# A nanobody against a DUF3791 domain protein

The target was a DUF3791 domain-containing protein from Bacteroidales, or possibly one domain of it: MSVQRKPDMQHLPPDIDRILLGGRIGIIANAIAGKLDIDSVRALELFYESETCKHLHDKTTGLYLFGDLYIAEEFLQELQKRQ

The starting binder was a nanobody of 126 residues: EVQLVESGGGLVQAGDSLRLSCTASGRTSSRYLMAWFRQAPGKEREFVSVIPRFGGRTDYADSVRGRFSISADSAKNTVYLQMNSLKPEDTAVYYCAVFRPRYGSIYRDASSYDHWGQGTQVTVSS

A model of the two together, with the target as the first chain:
């Protein structure tokens, strides 16, 4: 168990960390769905398979420090480059 | 090209506070993390703190967590490092640096950063 007196969002236990990231991914997917005018489940599938999502999950990259709308925009730019 | 200019260093006594500033100019990007690193004589540069250029979530080295606070003023392209309860062990040259998140890079690792300021000296006497 961590010896910290209050939660440190950068050093959460792995299970809690994954749950909190899941909530962010839902928000990101909804932003993507709105921008692309597609179903939210489809946006979630596209985002989950993206390089942006890989970087978000890899905290060493620092992408997770940015806001959810920023991350959605990163995905949209990645998608445009693939087309 | 981006240019980074640090300021606010000086000589203080243990327990004092200082506020460092880092102003970015030139080709800047909304995709940058702005970080502080420090280097004591004979040591490698070590991570201190980081924040996205326009604000966001922050991270700190364990050695400064709770004493140092990083913030951003995006309108001025400036980040600040508020250093409270300074200790002699905090004596170092403090560098500002920028990093764009990418696969395979590590924001806590100085070798991942391409652009650095000139540094500002902080000396904490006992």
């Amino acid at each position: 168990m961590s010896v910290q007196r209050k939660p440190d969002m950068q050093h959460l236990p792995p299970d809690i960390d994954r749950i909190l990231l899941g909530g962010r991914i839902g928000i990101i997917a909804n932003a993507i769905a709105g921008k692309l005018d597609i179903d939210s489940v489809r946006a979630l599938e596209l985002f989950y398979e993206s390089e942006t999502c890989k970087h978000l999950h890899d905290k060493t990259t620092g992408l997770y420090l940015f806001g959810d709308l920023y991350i959605a925009e990163e995905f949209l730019q990645e998608l445009q480059k693939r087309q | 090209e981006v240019q980074l200019v640090e300021s606010g260093g000086g000589l203080v006594q243990a327990g004092d506070s200082l506020r460092l500033s880092c102003t970015a100019s030139g080709r800047t990007s909304s995709r940058y993390l702005m970080a502080w690193f420090r280097q004591a004589p004979g040591k490698e540069r070590e991570f201190v703190s980081v924040i996205p250029r326009f604000g966001g979530r922050t991270d700190y080295a364990d050695s400064v967590r709770g004493r140092f606070s990083i913030s951003a003023d995006s309108a001025k392209n400036t980040v600040y490092l508020q250093m409270n309860s300074l200790k002699p062990e905090d004596t170092a040259v403090y560098y500002c640096a920028v990093f764009r998140p990418r696969y395979g890079s590590i924001y806590r690792d100085a070798s991942s950063y391409d652009h650095w300021g000139q540094g500002t000296q902080v000396t904490v006497s006992s």

The site was a largely helical surface, with target residues G62, F66 and G67 in loops. The starting nanobody reached it with all three of its binding loops, CDR1, CDR2 and CDR3. Positions are counted sequentially along each chain, without an antibody numbering scheme.

Every structure and every change in binding described here was predicted by computation, and none was checked by experiment. Each step was compared with the parent sequence, the best design up to that point.

## Around the target's L65 and F66

Step 1 changed L to F at position 33, P to D at 52 and I to Y at 106, and was predicted to destabilize the complex greatly. In the parent, binder L33 and P52 had rested on the target's L65 and F66, and binder I106 on its T60. The variant could not be placed reliably. Extra bulk or a charge against this nonpolar patch may have been responsible, but the substitutions could not be separated.

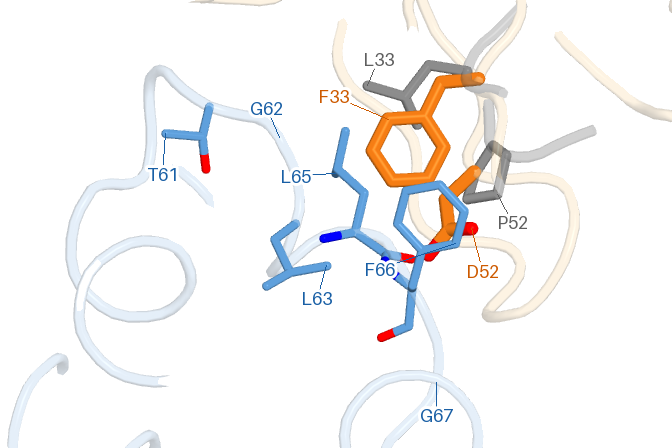
L to F at 33 and P to D at 52, laid onto the earlier pose near target G62, L65 and F66, with old side chains gray, new ones orange and target residues blue. Dashes in these pictures mark polar contacts in a single prediction; the discussion ignores those that don't recur across predictions.

Step 2, V to L at position 50, gave a large predicted loss. The binder's valine had only grazed target L65, and with leucine no dependable pose emerged. Perhaps there was no room for a longer side chain, though the contacts could not show this.

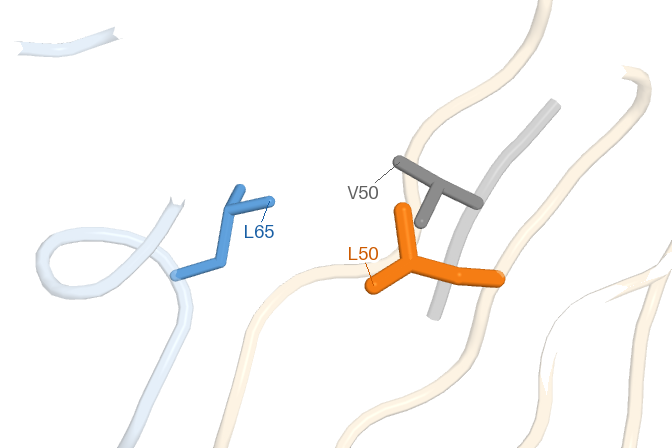
V to L at 50, with target L65.

## CDR3 and the polar edges of the site

Step 3, S to G at position 105, was predicted to strengthen binding. Both residues merely brushed target T60 and T61, so the contacts did not explain it. Glycine allows backbone angles that other residues resist, which may have suited CDR3. This became the parent sequence.

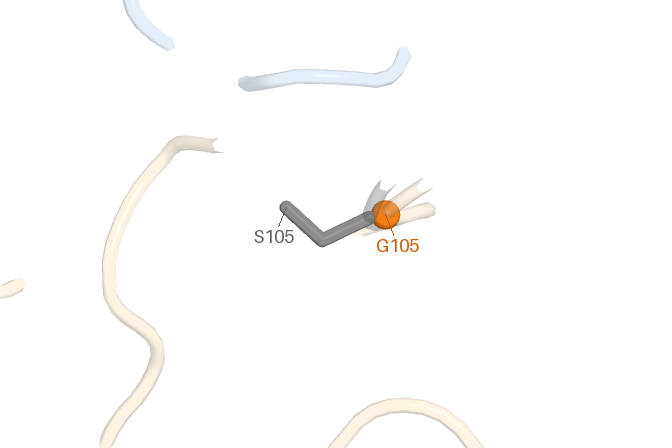
S to G at 105, with no target residue near enough to draw.

Step 4 combined Y to E at position 103, R to Y at 108 and A to E at 110, for a predicted gain. Binder Y103 had leaned on target H55. The glutamate hydrogen-bonded to that histidine and formed a salt bridge with target K54, despite the like charge of target E51 nearby. Binder Y108 settled against target T60, where arginine had made no lasting contact, while position 110 stayed out of the interface. Either new interaction could have helped, and all three substitutions were carried forward.

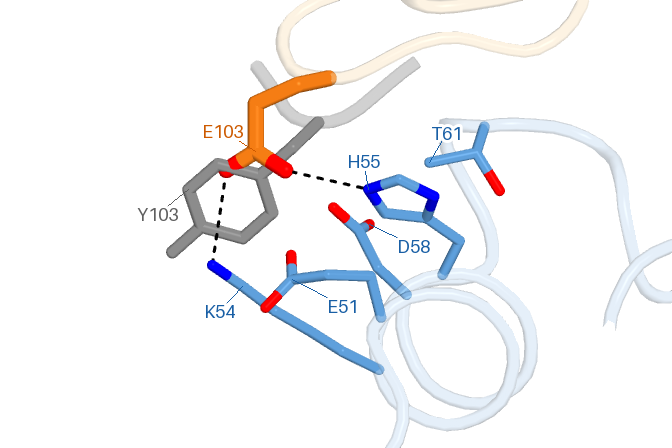
Y to E at 103, with target E51, K54 and H55.

In step 5, R to E at position 31, R to S at 57 and Y to I at 108 were together predicted to weaken binding. Binder R31 had made a salt bridge with target E74 and a hydrogen bond to Q77. Glutamate, with the opposite charge, made neither and lay against target Y70. Binder S57 kept the backbone hydrogen bond to target L65 but no longer reached R24, and binder I108 let go of target T60. Any of these could have contributed.

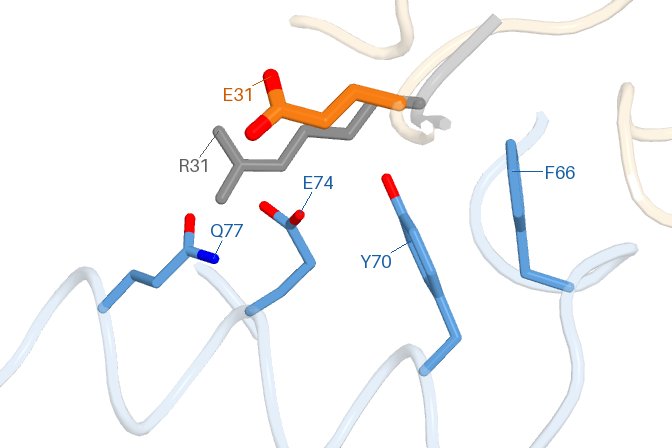
R to E at 31, with target Y70, E74 and Q77.

## The target's stretch from T60 to G67

Step 6 changed G to L at position 105, I to D at 106 and Y to F at 107, and the predicted loss was large. Binder Y107 had lain across target T60, G62, Y64 and L65, with hydrogen bonds to the T60 backbone and to Y64. Phenylalanine, lacking the hydroxyl, kept all but the bond to Y64. Positions 105 and 106 touched the same residues as before, yet the binder shifted, parting its P101 from target F66 and its E103 from target K54. The loop as a whole may have been disturbed.

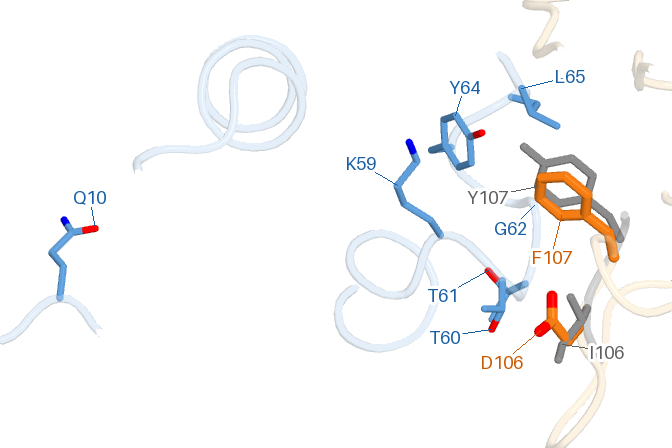
Y to F at 107 and I to D at 106, with target T60, G62, Y64 and L65.

Step 7, with E to P at position 103, Y to F at 107 and Y to R at 108, was predicted to destabilize the complex. Proline touched target H55 but could not replace glutamate's salt bridge or hydrogen bond. Binder F107 lost hold of target Y64, and binder R108 of target T60. Each substitution removed something, so none could be singled out.

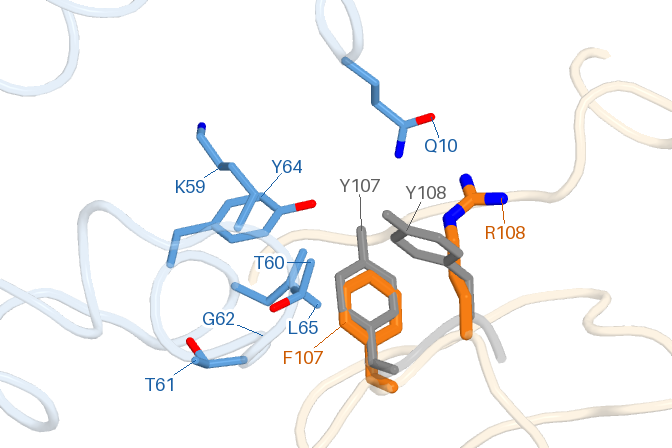
Y to F at 107 and Y to R at 108, with target T60, Y64 and L65.

Step 8 made P to D at position 52, R to G at 102 and E to Y at 103, and was predicted to weaken binding sharply. Binder D52 kept contact with target F66 but left L65, and the backbone bond from binder R57 to that leucine also went. Neither binder G102 nor Y103 held the target. As in step 1, a carboxylate was probably a poor partner for this nonpolar surface, although it was never tried alone.

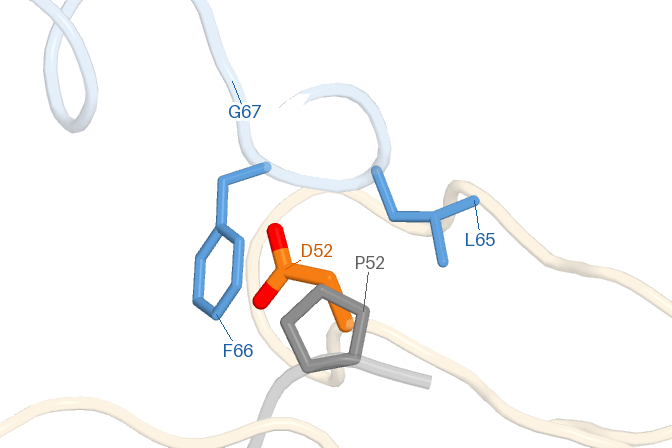
P to D at 52, with target L65, F66 and G67.

A predicted loss followed R to K at position 57, T to A at 58 and Y to F at 107 in step 9. Lysine kept arginine's charge and its hold on target L65, but not its contact with target R24. Position 58 remained marginal. Binder F107 again lacked the hydrogen bond to target Y64 and also slipped off L65. Binder D59 picked up a bond to that tyrosine, apparently without making up the difference.

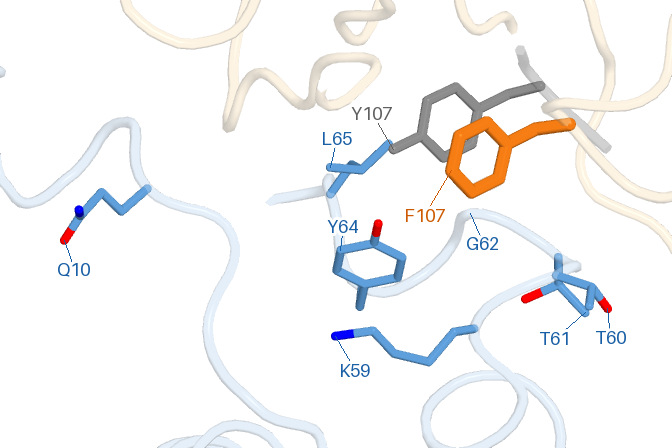
Y to F at 107, with target T60, G62, Y64 and L65.

## Where CDR2 and CDR3 meet the target

Step 10 brought R to Q at position 57, D to L at 59 and R to L at 102, and was predicted to destabilize the complex severely. Binder L59 traded an aspartate's proximity to target D8 for contact with M9, and binder L102 reached target H55 and E74. However, binder Q57 left target R24, and binder E103 lost its bonds to target K54 and H55. New nonpolar contacts seemed not to repay what was given up.

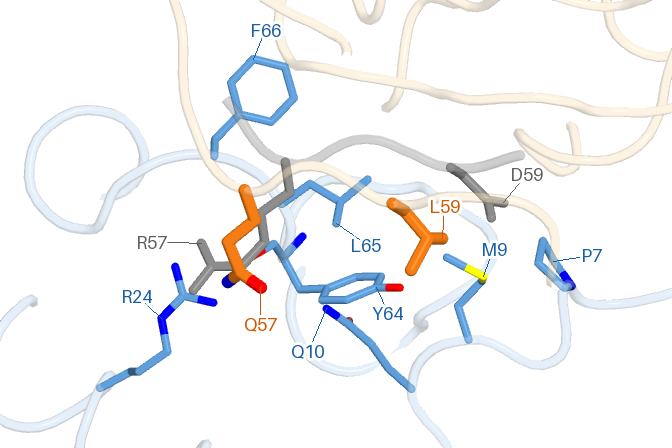
R to Q at 57 and D to L at 59, with target M9, R24 and L65.

Step 11, G to V at position 56, was predicted to weaken binding. Glycine had scarcely met target L65, whereas valine pressed on target G67. Binder R57 gained a hydrogen bond to the target's F66 backbone, while binder E103 lost its bond to target H55. A branched side chain may have strained a turn suited to glycine.

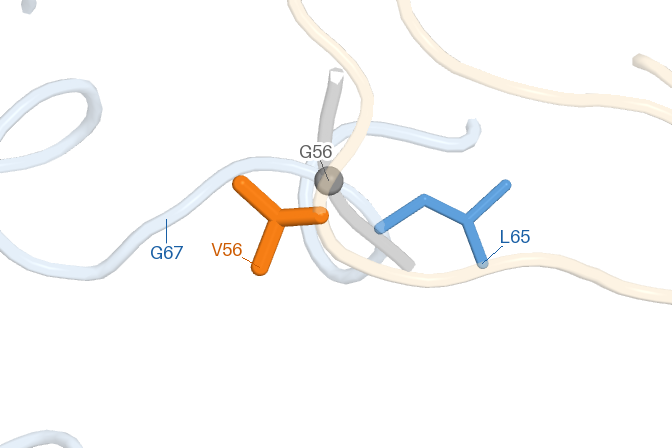
G to V at 56, with target L65 and G67.

In step 12, F to I at position 54, F to Y at 99 and D to E at 114 were predicted to stabilize the complex. Binder F54 had only skimmed target Y70, but isoleucine fitted against both F66 and Y70. Binder Y99 turned a glancing contact into packing against target T61 and a hydrogen bond to its backbone, plausibly through the added hydroxyl. Position 114 stayed clear of the target. The credit could not be divided, and all three entered the parent sequence.

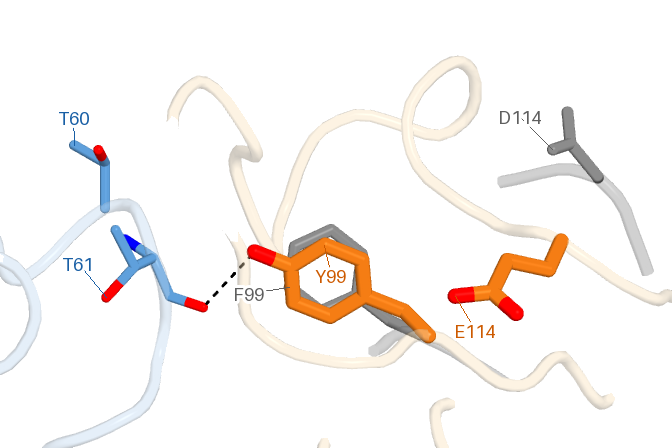
F to Y at 99 and D to E at 114, with target T60 and T61.

Step 13, R to H at position 57, Y to W at 99 and Y to I at 107, produced a large predicted loss. Histidine stayed against target R24 and L65 but lost the bond to the F66 backbone. Replacing the binder's tyrosines removed the hydrogen bonds to target T61 and Y64. The pose moved, and binder L33, I54 and P101 each gave up some packing, which new bonds from binder D59 to target K59 and Y64 apparently did not offset.

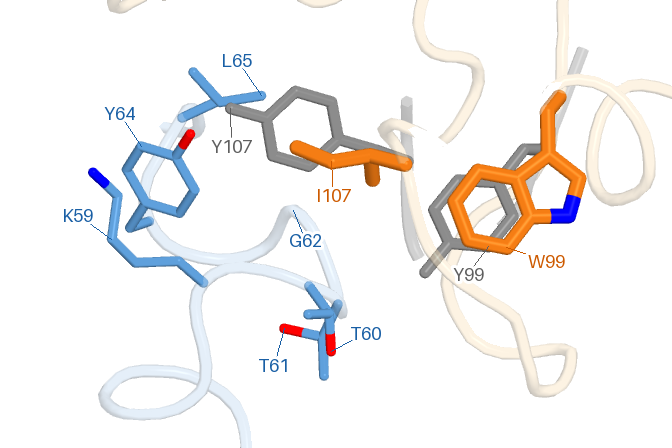
Y to I at 107 and Y to W at 99, with target T60, T61, Y64 and L65.

Step 14 tried D to L at position 59 alone, and binding was predicted to weaken greatly. The binder's aspartate had lain just within reach of target Y64, and leucine rested on target L65. Other contacts appeared too, but binder E103 lost its bonds to target K54 and H55, as in step 10. This suggested that a change in CDR2 could unsettle the seating of CDR3.

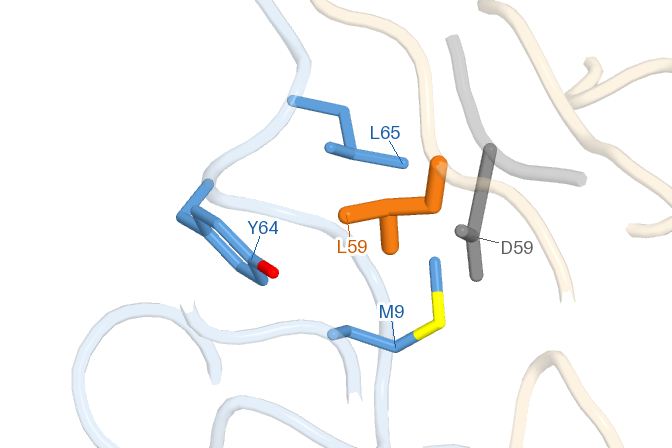
D to L at 59, with target M9, Y64 and L65.

## The target's aromatic patch and its neighbours

Step 15 changed S to N at position 30, L to F at 33 and T to S at 58, with a large predicted loss. Each position kept its target neighbours, and only the contact between binder P101 and target L63 disappeared, so the contacts explained little. The substitution shared with step 1 raised the suspicion that a ring was too bulky at binder position 33.

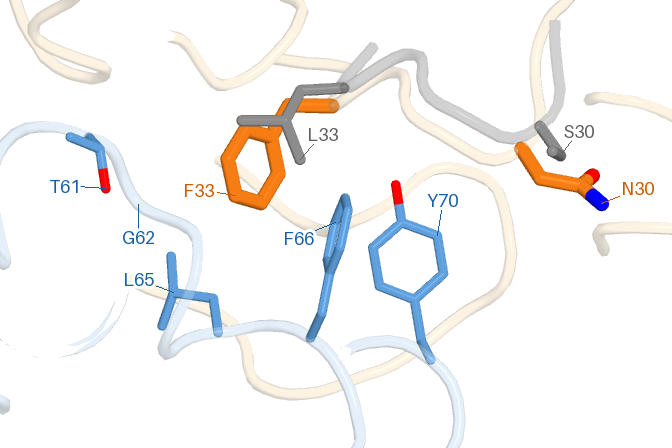
L to F at 33 and S to N at 30, with target G62, L65, F66 and Y70.

Step 16, I to Y at position 54, E to Y at 103 and I to R at 106, was predicted to destabilize the complex. Like the original phenylalanine, binder Y54 only skimmed target Y70, hinting that rings fitted less well there than isoleucine. Binder Y103 exchanged the bonds to target K54 and H55 for simple packing against H55. Binder R106 stayed on target T60.

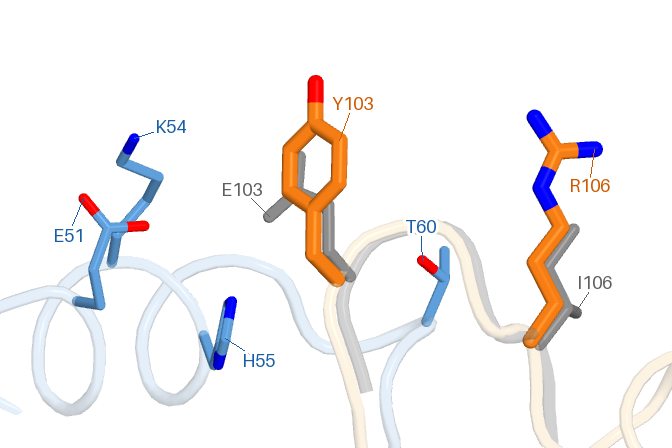
E to Y at 103 and I to R at 106, with target K54, H55 and T60.

Step 17, P to S at position 101, gave a predicted loss. The binder's proline had nestled against target L63 and F66, which serine only brushed. Proline probably supplied both a nonpolar surface and a stiffer loop.

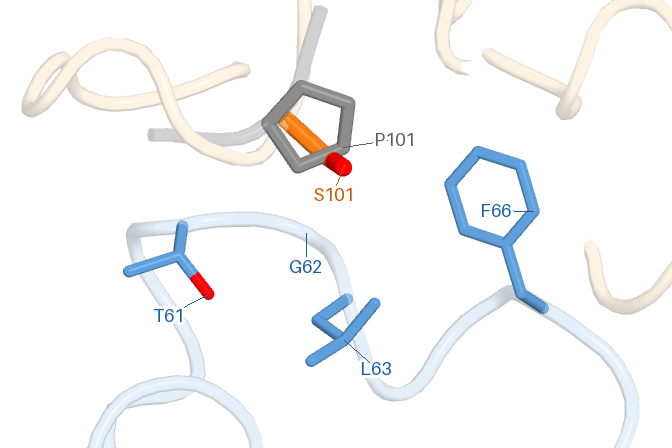
P to S at 101, with target L63 and F66.

Step 18 combined R to L at position 31, R to Q at 102 and E to T at 103, and was predicted to weaken binding greatly. None of the new residues held the target, so the salt bridges to target E74 and K54 both vanished. The binder shifted, and its I54, R57 and Y99 lost packing too. Those charged pairs may have helped fix its orientation.

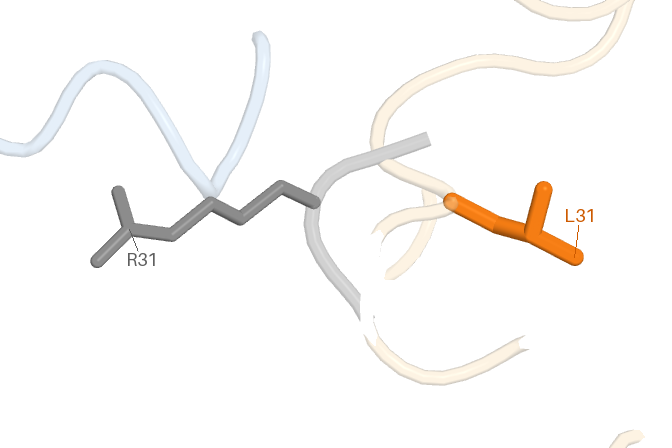
R to L at 31, with the old binder laid onto the new pose and no target residue near enough to draw.

## The whole interface

The best design was the one from step 12: EVQLVESGGGLVQAGDSLRLSCTASGRTSSRYLMAWFRQAPGKEREFVSVIPRIGGRTDYADSVRGRFSISADSAKNTVYLQMNSLKPEDTAVYYCAVYRPREGGIYYDESSYEHWGQGTQVTVSS

It carried the substitutions of steps 3, 4 and 12, had a confidently modelled interface, and showed a large predicted gain over the start.

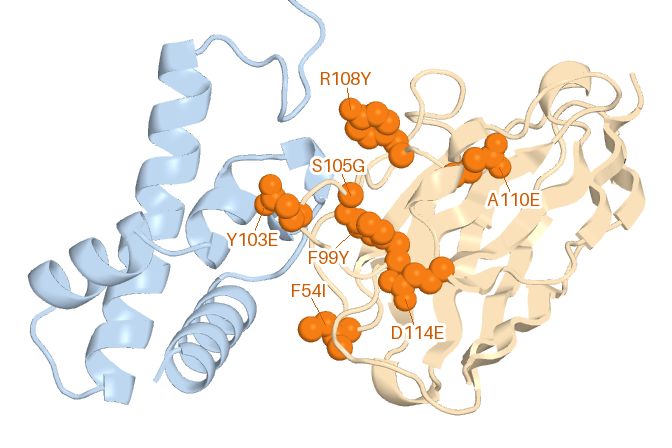
The final complex, with the target pale blue, the binder pale orange and side chains that differ from the start as orange spheres.

The predictions favored compact nonpolar side chains around the target's L63, L65, F66 and Y70, supplied by binder L33, P52, I54 and P101. Along target T60 to Y64 they favored tyrosines at binder positions 99 and 107, which combined packing with hydrogen bonds, while binder I106 and Y108 covered T60. At the edges they favored complementary charges, with binder R31 facing target E74 and binder E103 facing target K54 and H55. Binder R57 bonded to the target's backbone at L65 and F66, and no design replacing it improved, despite its like charge with target R24.

Single substitutions favored glycine at binder position 105 and argued against leucine at 50 or 59, valine at 56 and serine at 101. Less certainly, because they came in combinations, the predictions disfavored a ring at 33, an acid at 52, and the loss of either the hydroxyl at 107 or the charges at 31 and 103.